The target is the copper chaperone CopZ from Thermonema.

Target sequence: MLKNQICLLLLGLLHIGGYAQQIKRVELGIDGLTCSQCMRSVEIALRKQPGVEAVRVDLQATTAYVETNERLQLPLLKHAVEQAGFSVRSVALFFASPLSITSCMKQGGGCLVWLQEEENTAACQKVYVAGRTILSKRAYKQWARRHLLPAQACADCLSNVWYVSKAPYDETAVK

Starting minibinder sequence: NSPEELVDEFLRSPDKRNFKMDEEEIRESLIRILRAVKEGRITRRQIINSLRMMGVDGRENRRLFFRIVRRALQ

Predicted structure:
Amino acid sequence: MLKNQICLLLLGLLHIGGYAQQIKRVELGIDGLTCSQCMRSVEIALRKQPGVEAVRVDLQATTAYVETNERLQLPLLKHAVEQAGFSVRSVALFFASPLSITSCMKQGGGCLVWLQEEENTAACQKVYVAGRTILSKRAYKQWARRHLLPAQACADCLSNVWYVSKAPYDETAVK
Amino acid sequence: NSPEELVDEFLRSPDKRNFKMDEEEIRESLIRILRAVKEGRITRRQIINSLRMMGVDGRENRRLFFRIVRRALQ
């Protein structure tokens, strides 16, 4: 309910030149979150980053919920979490508009490609994203070992490519 | 042994002079650490960082707690 109301307000402001799709919310799964002081340390570190408007951390879910604007750089969120002494296990994104990626989309400090066949999403639909520059080294290696990667469509993005799926990491893994 | 039992055993022995949180909160946090260990979602360095943030650090406290960690994995 509240999630839908926030997105409806954003849709009323959408005159985004047709091609820019803004990330409005990030969910970071974080390993090492075990105490209230740990949680506060991560909150402070994330709030300092460009494009971060609000941070809430759920200690039981070990997840940070980050509201963002157009200045967001996802790799800086990973760095901030690591500098605070923790690690990023997973990333989920919510876009203000329906997500449509033809081959490669530059957004949030990196390049997004579909992990599997292209498919449009609804506005504010959660998508799961994996990449070397946004996950911890351990999390990315574990993810990459379990996935078949598509041929690169992002000529200028090399290691800064992020693989997008509508399904969680475990559901897209090769069995 | 459950994470709760292991943490209760640990809490009978440590040097508590430098605790930065009340003991009930420390107990809950230590239980979370052991659960994260069993789930493979916490590294040795992250355990040490958490102990430091809680004031449950120092050479002997770390030694005692890592004995508990090893037992949680058995």
């Amino acid at each position: 309910m509240l999630k839908n109301q926030i997105c409806l307000l954003l849709l009323g402001l959408l005159h985004i030149g047709g091609y820019a799709q803004q990330i409005k919310r990030v969910e970071l799964g974080i390993d090492g979150l075990t105490c209230s002081q740990c949680m506060r340390s991560v909150e402070i570190a994330l709030r300092k980053q460009p494009g971060v408007e609000a941070v809430r951390v759920d200690l039981q879910a070990t997840t940070a919920y980050v509201e963002t604007n157009e200045r967001l750089q996802l790799p800086l969120l990973k760095h901030a979490v690591e500098q605070a002494g923790f690690s990023v296990r997973s990333v989920a994104l919510f876009f203000a508009s329906p997500l449509s990626i033809t081959s490669c989309m530059k957004q949030g400090g990196g390049c997004l490609v579909w992990l599997q066949e292209e498919e449009n999403t609804a506005a504010c639909q959660k998508v799961y994203v994996a990449g070397r520059t946004i996950l911890s080294k351990r999390a990315y290696k574990q993810w990459a070992r379990r996935h078949l990667l598509p041929a690169q469509a992002c000529a200028d993005c090399l290691s800064n490519v992020w693989y997008v799926s509508k399904a969680p990491y475990d559901e897209t893994a090769v069995k | 042994n459950s994470p709760e039992e292991l943490v209760d055993e640990f809490l009978r022995s440590p040097d508590k002079r430098n605790f930065k949180m009340d003991e009930e909160e420390i107990r809950e946090s230590l239980i979370r650490i052991l659960r994260a260990v069993k789930e493979g979602r916490i590294t040795r360095r992250q355990i040490i960082n958490s102990l430091r943030m809680m004031g449950v650090d120092g050479r002997e406290n770390r030694r005692l707690f890592f004995r508990i960690v090893r037992r949680a994995l058995q």

All structures and effects on binding described here were predicted by computation, and none was measured.

## Round 1

The first changes were N49H, S50T and V56I. On the binder's third helix, N49 grazed target A84, G85 and F86, and S50 hydrogen-bonded to target T34. Loop residue V56 had no lasting contact.

The modelled interaction got stronger, and this design became the reference, the base for further changes. H49 lay against target G85 and F86 and hydrogen-bonded to the A84 backbone, while T50 traded its bond for packing on target C35 and C38. Histidine's longer reach may have helped, though its effect was not isolated.

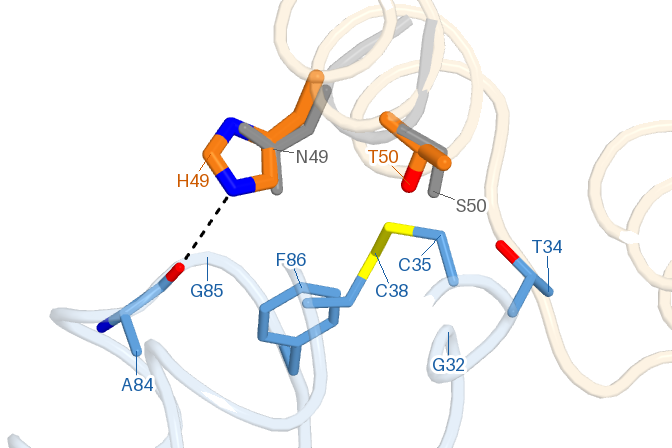
S50T and N49H near target C35, C38, A84 and F86, with old side chains gray, new ones orange and target residues blue. Throughout, dashed lines are the polar contacts of just the one model drawn; the description keeps to bonds found in a majority of the models.

## Round 2

Next came N1P, M53I and A72H. Only M53, on helix 3, had touched the target, at Q37 and C38.

This strengthened the modelled interaction, and all three changes joined the reference. I53 touched just target Q37, and P1 and H72 made no steady contact, so the contacts do not explain the gain.

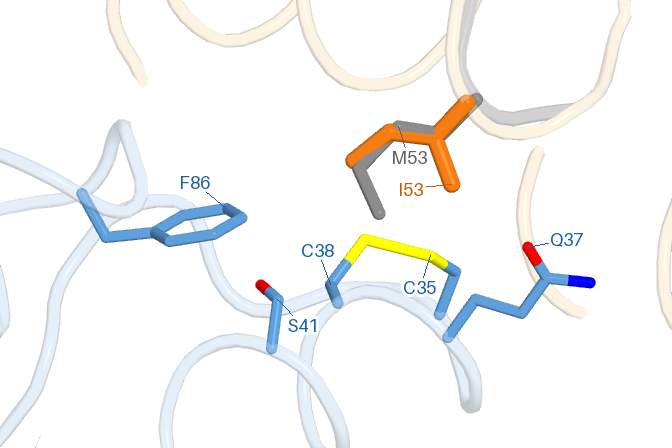
M53I beside target C35, Q37 and C38.

## Round 3

S13R, D22P and G58S altered binder loop residues that had no regular contact with CopZ.

The modelled interaction stayed about the same, and the reference was kept. The new residues also stayed off the target. Binder K20 lost its backbone hydrogen bond to target Q37, and binder M21 left target C35, at no evident net cost.

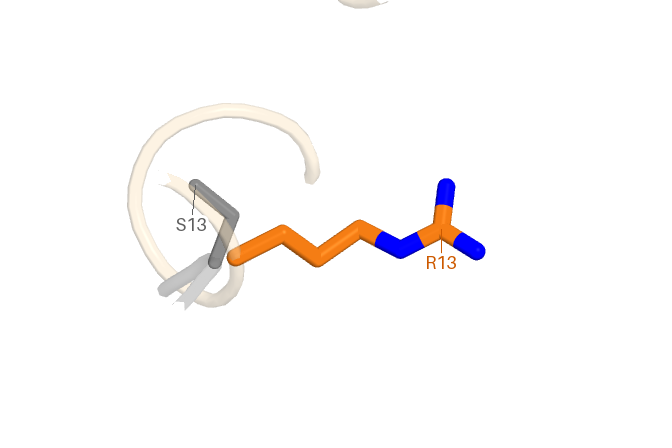
S13R, with no target residue near enough to draw.

## Round 4

This round combined K20R, I42V and T50F. The K20 backbone had bonded to target Q37, loop residue I42 had rested on target G32, and T50 on target C35 and C38.

The modelled interaction became far weaker, and the changes were dropped. No reliable bound arrangement emerged. A phenyl ring may be too large for the space beside the cysteines, but the other changes could share the blame.

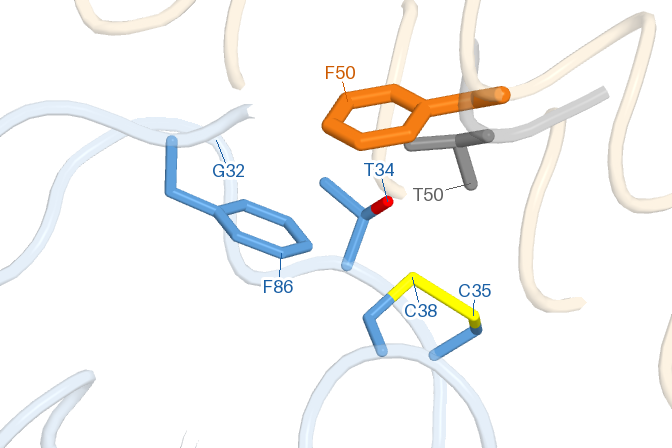
T50F near target T34, C35 and C38.

## Round 5

R32H, G40A and I42R followed. R32, on helix 2, had lain against target T34 and L59. In the next loop, the G40 backbone had hydrogen-bonded to target R138, and I42 had covered target G32.

A far weaker modelled interaction ruled the set out, and the binder could not be placed with confidence. Possibly a charged arginine fitted poorly against the target backbone, or alanine restricted a turn that glycine allowed.

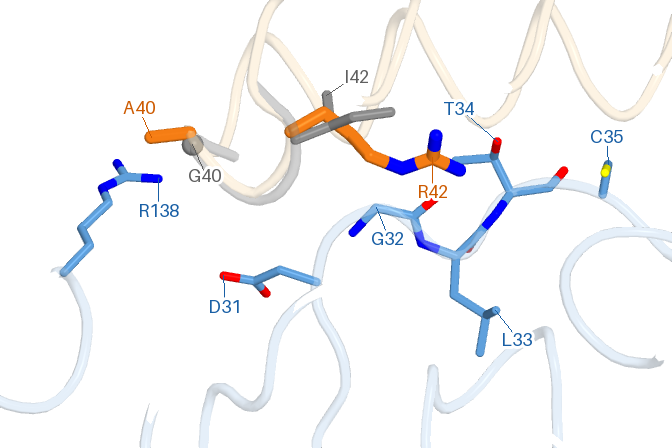
I42R and G40A, laid onto the earlier design's pose, near target G32, T34 and R138.

## Round 6

The changes were A36Q, R41I and Q46M. A36 had brushed target T34. R41 had touched target D31 and R89 and bonded backbone to backbone with G32. Q46, on helix 3, had packed against target G32 and hydrogen-bonded to S87.

The modelled interaction weakened, so the reference stood. Q36 gained a hydrogen bond to the target's L33 backbone, but I41 kept only target D31, and M46 shifted to target F86. Losing the bonds to G32 and S87 plausibly outweighed the gain.

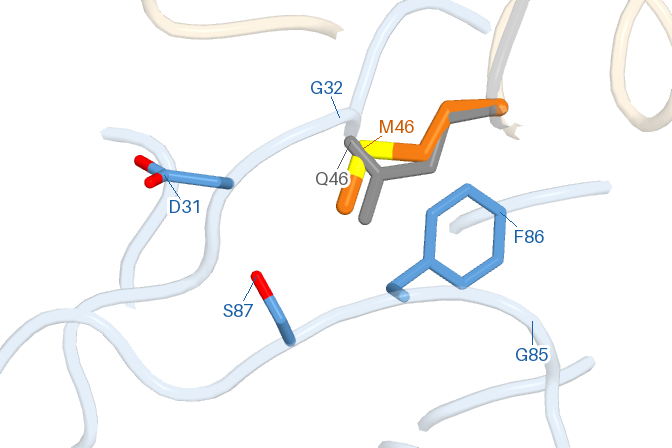
Q46M near target G32, F86 and S87.

## Round 7

M21N, S29Q and R41Q were tried together. Loop residue M21 had rested on target C35 and Q37. S29 had touched target C35 and bonded to the T34 backbone, while R41 had met target D31, G32 and R89.

The result was a weaker modelled interaction, and nothing was kept. N21 lost hold of the target, Q29 bonded to target S36 instead of T34, and Q41 left target D31. Removing the positive charge near target R89 apparently did not offset these losses.

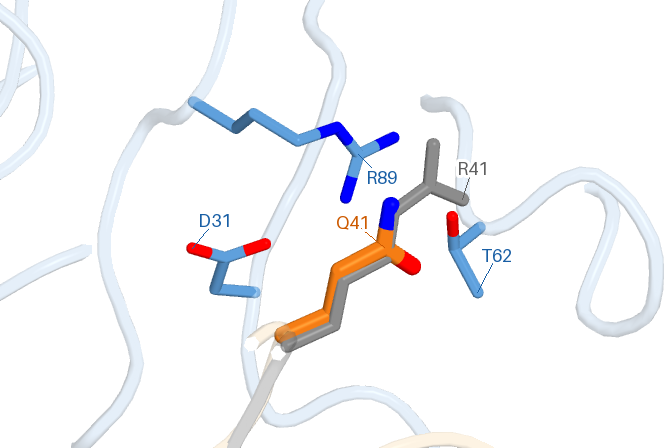
R41Q among target D31, T62 and R89.

## Round 8

I33V and A36Y changed helix 2, where I33 had packed against target T34 and A36 had skimmed it. I53A changed the residue resting on target Q37.

The modelled interaction got weaker, and the variant was set aside. V33 still met target T34, Y36 reached target T34 and T62, and A53 made only glancing contact. Binder R41 gained a salt bridge to target D31, but R41 and H49 lost their bonds to the target backbone. Tyrosine's bulk may have shifted the binder while alanine removed useful packing.

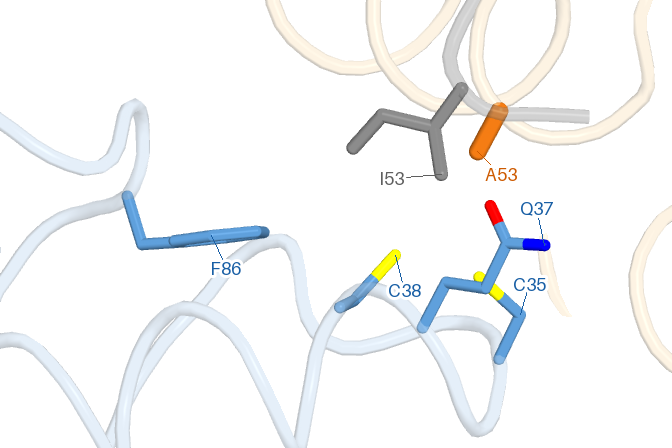
I53A beside target C35, Q37 and C38.

## Round 9

R41A, I42M and Q46W replaced residues gathered around target G32. R41 had also touched target D31 and R89, and Q46 had bonded to target S87.

The modelled interaction came out far weaker, leaving the reference in place. There was no dependable pose to inspect, though tryptophan could have crowded this closely fitted patch.

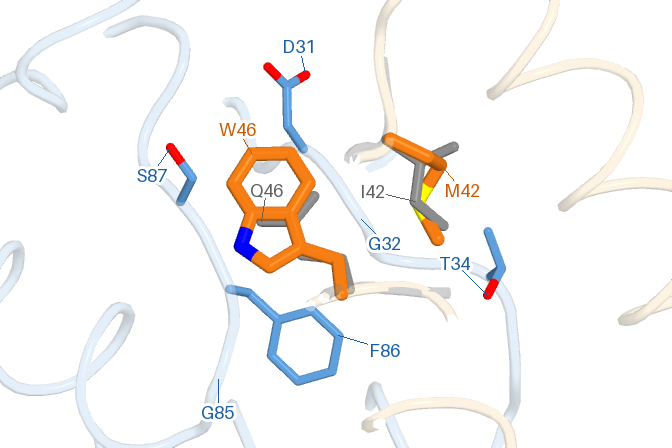
Q46W and I42M around target G32, F86 and S87.

## Round 10

G40E, Q46E and I53D put acids at positions that had contacted the target at R138, at G32 and S87, and at Q37, respectively.

They made the modelled interaction far weaker and were discarded. E40 and E46 kept their partners, but D53 lost steady contact, and binder M21 and T50 both came off target C35. The cost of stripping water from charged groups may explain why keeping hydrogen bonds was not enough.

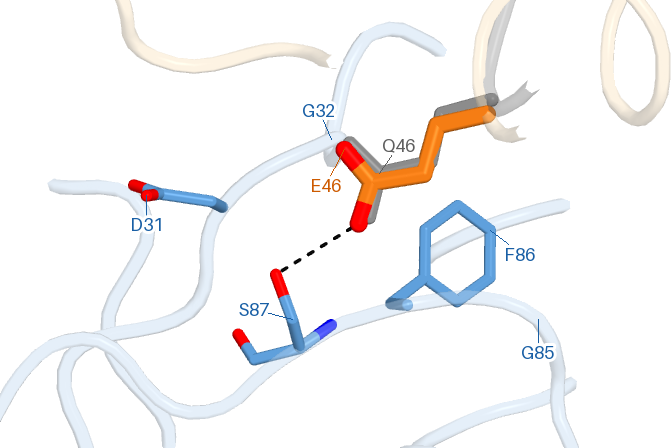
Q46E near target D31, G32 and S87.

## Round 11

This round tested I33M, R41Q and I42M. I33 had leaned on target T34, R41 on target D31, G32 and R89, and I42 on target G32.

The modelled interaction was weaker, and the reference held. Most contacts survived: Q41 lost target R89, while M33 kept target T34 and M42 also reached it. The contacts offer little explanation, although flexible methionines may fit less firmly than branched isoleucines.

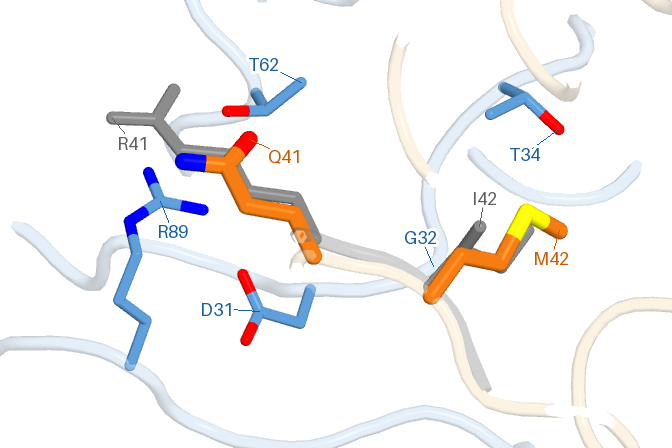
R41Q and I42M near target D31, G32, T34 and R89.

## Round 12

R32I, I42M and I53L came next. The old residues had met the target at T34 and L59, at G32, and at Q37, respectively.

The modelled interaction weakened sharply, and none was retained. L53 added target C38, but I32 no longer reached target L59, and binder R41 and Q46 lost contacts with target G32. Shortening residue 32 or disturbing the loop around residue 42 could account for the decline.

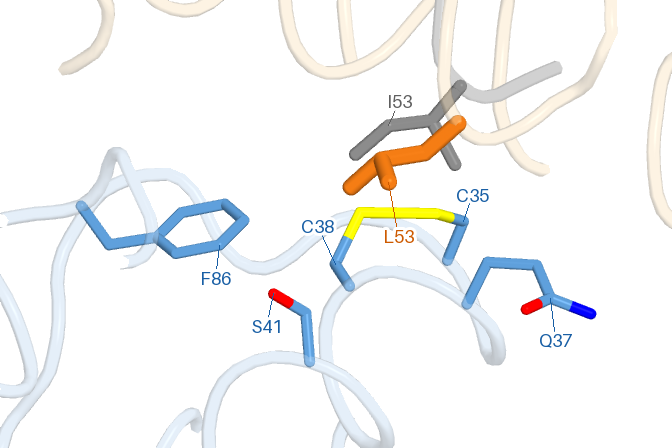
I53L beside target Q37 and C38.

## Round 13

Here the changes were A36Y, Q46H and T50E. A36 had lightly touched target T34, Q46 had engaged target G32 and S87, and T50 had sat against target C35 and C38.

With a far weaker modelled interaction, this variant was dropped. Y36 packed against target T34 and T62, and H46 kept the bond to target S87. E50 left the cysteines and hydrogen-bonded to target T34. A long, charged side chain may suit that spot poorly, though tyrosine could also have contributed.

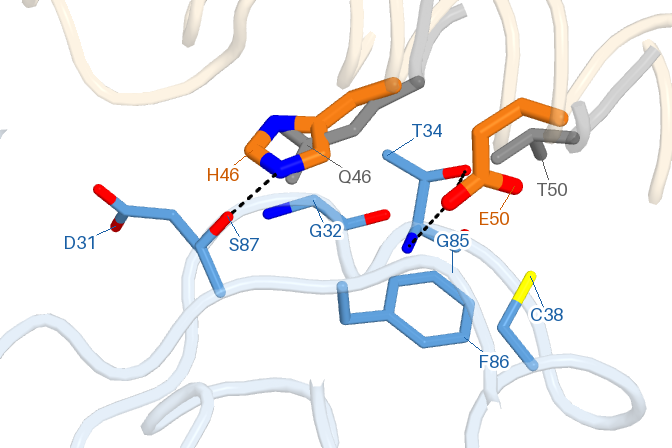
T50E and Q46H near target G32, T34, C38 and S87.

## Round 14

F19L and E24R changed residues without stable target contacts, and I53L changed the one lying against target Q37.

The modelled interaction was essentially unchanged, so the reference remained. L19 and R24 stayed off the target, and L53 packed against target C38 instead. Leucine thus seemed tolerable, which points toward R32I or I42M as the trouble in round 12.

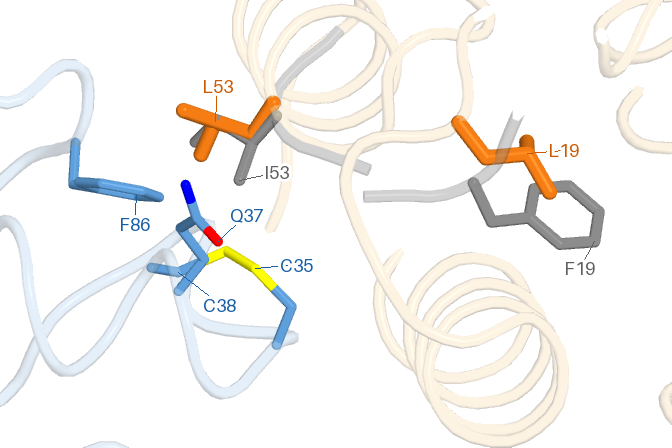
I53L and F19L, with target C35, Q37 and C38.

## Round 15

K20Q, R32L and Q46P were combined. K20 had bonded through its backbone to target Q37, R32 had spanned target T34 and L59, and Q46 had met target G32 and S87.

The modelled interaction got far weaker, and the changes were discarded. The binder's position was too uncertain to read contacts. Proline is a plausible culprit, since it disrupts helices and its side chain cannot hydrogen-bond.

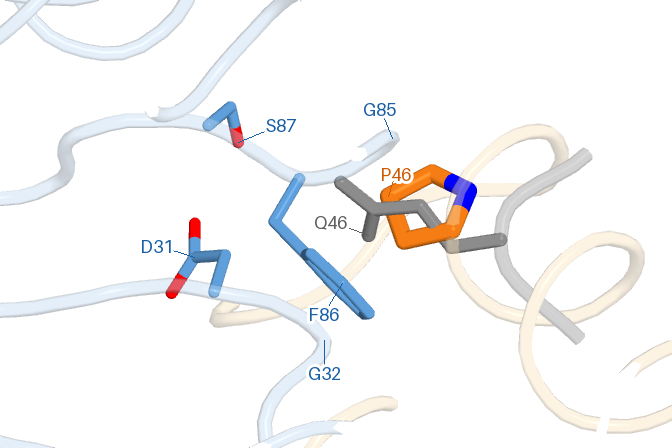
Q46P near target G32, F86 and S87.

## Round 16

This set was F19L, Q46H and T50S. F19 had no steady partner, Q46 had contacted target G32 and S87, and T50 had touched target C35 and C38.

Little changed in the strength of the modelled interaction, and the reference stayed. H46 preserved glutamine's contacts and added target D31, while S50 bonded to target T34. Histidine therefore looked acceptable, shifting suspicion in round 13 toward T50E or A36Y.

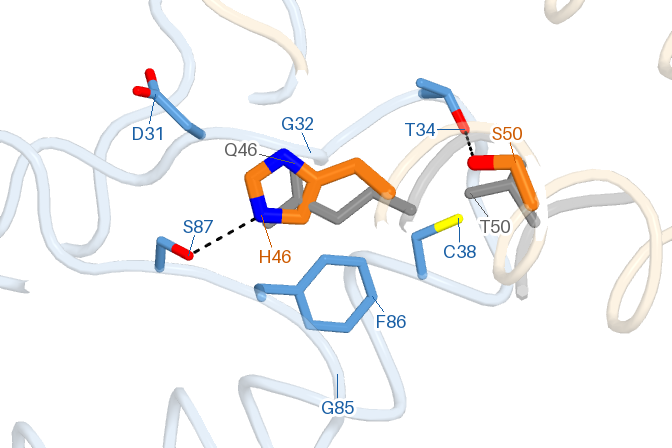
Q46H and T50S near target D31, G32, T34 and S87.

## Round 17

E25D and A36G shortened helix 2 residues that had grazed target S36 and T34, while I42Q replaced the residue covering target G32.

The modelled interaction turned far weaker, and the set was dropped. D25 and G36 had no lasting contacts, Q42 only brushed the target, and binder T50 left target C35. Lost nonpolar packing at position 42 is a reasonable suspect, as is a helix loosened by glycine.

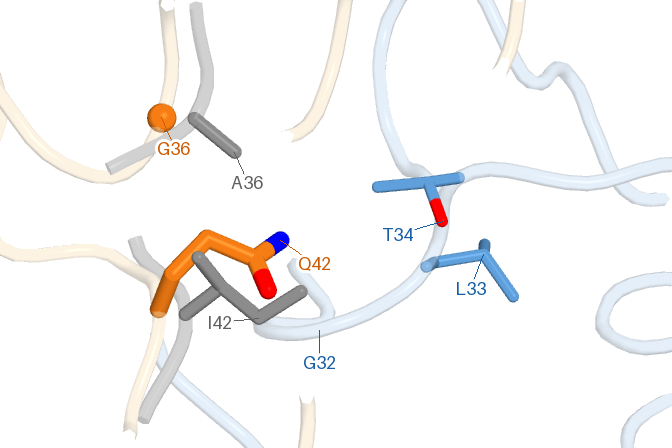
I42Q and A36G beside target G32, L33 and T34.

## Round 18

The changes were M21L, E25N and Q46N. M21 had packed against target C35 and Q37, E25 had skimmed target S36, and Q46 had reached target G32 and S87.

They left the modelled interaction far weaker and were not kept. L21 made only fleeting contact, N25 had no steady partner, and N46 bonded to the target's G85 backbone instead of S87. The shorter side chains probably lacked the necessary reach.

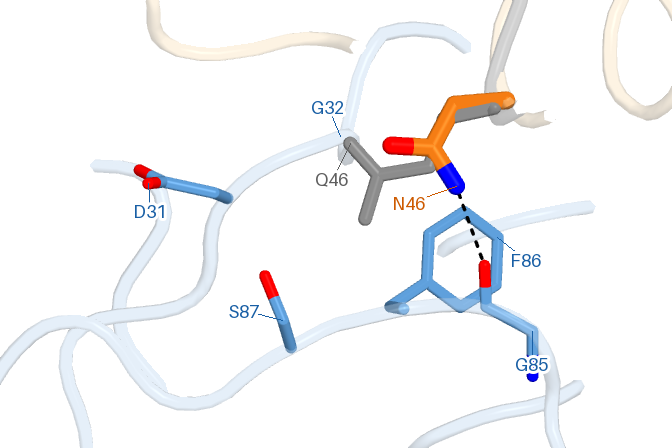
Q46N near target G32, G85 and S87.

## What the predictions favor

The best design was the reference from round 2, carrying N1P, N49H, S50T, M53I, V56I and A72H. Its modelled interaction was stronger than the starting design's, and its interface was predicted with confidence.

Final sequence: PSPEELVDEFLRSPDKRNFKMDEEEIRESLIRILRAVKEGRITRRQIIHTLRIMGIDGRENRRLFFRIVRRHLQ

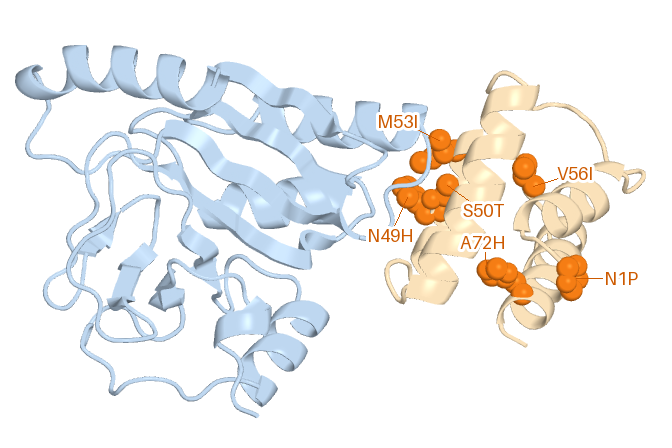
The final complex, with the target pale blue, the binder pale orange and side chains that differ from the start as orange spheres.

Because changes always came in groups, preferences at single positions are inferences. The predictions favor a binder fitted closely along target D31 to C38 and A84 to S87. Around target C35, Q37 and C38, they favor methionine at binder position 21, a small threonine or serine at 50, and a nonpolar isoleucine or leucine at 53. Binder S29, R32 and I33 hold target T34, with the long arginine also reaching target L59.

The binder's G40, R41 and I42 loop appears best left intact, since every variant that altered it had a weaker modelled interaction. Position 46 suits glutamine or histidine, which can both cover target G32 and hydrogen-bond to S87, and histidine at 49 extends the interface across target A84 to F86.

The predictions disfavored sets that put bulk or charge at binder position 50, alanine or aspartate at 53, or a shorter, acidic or nonpolar residue at 46, as well as those replacing binder M21, R32, A36 or I42.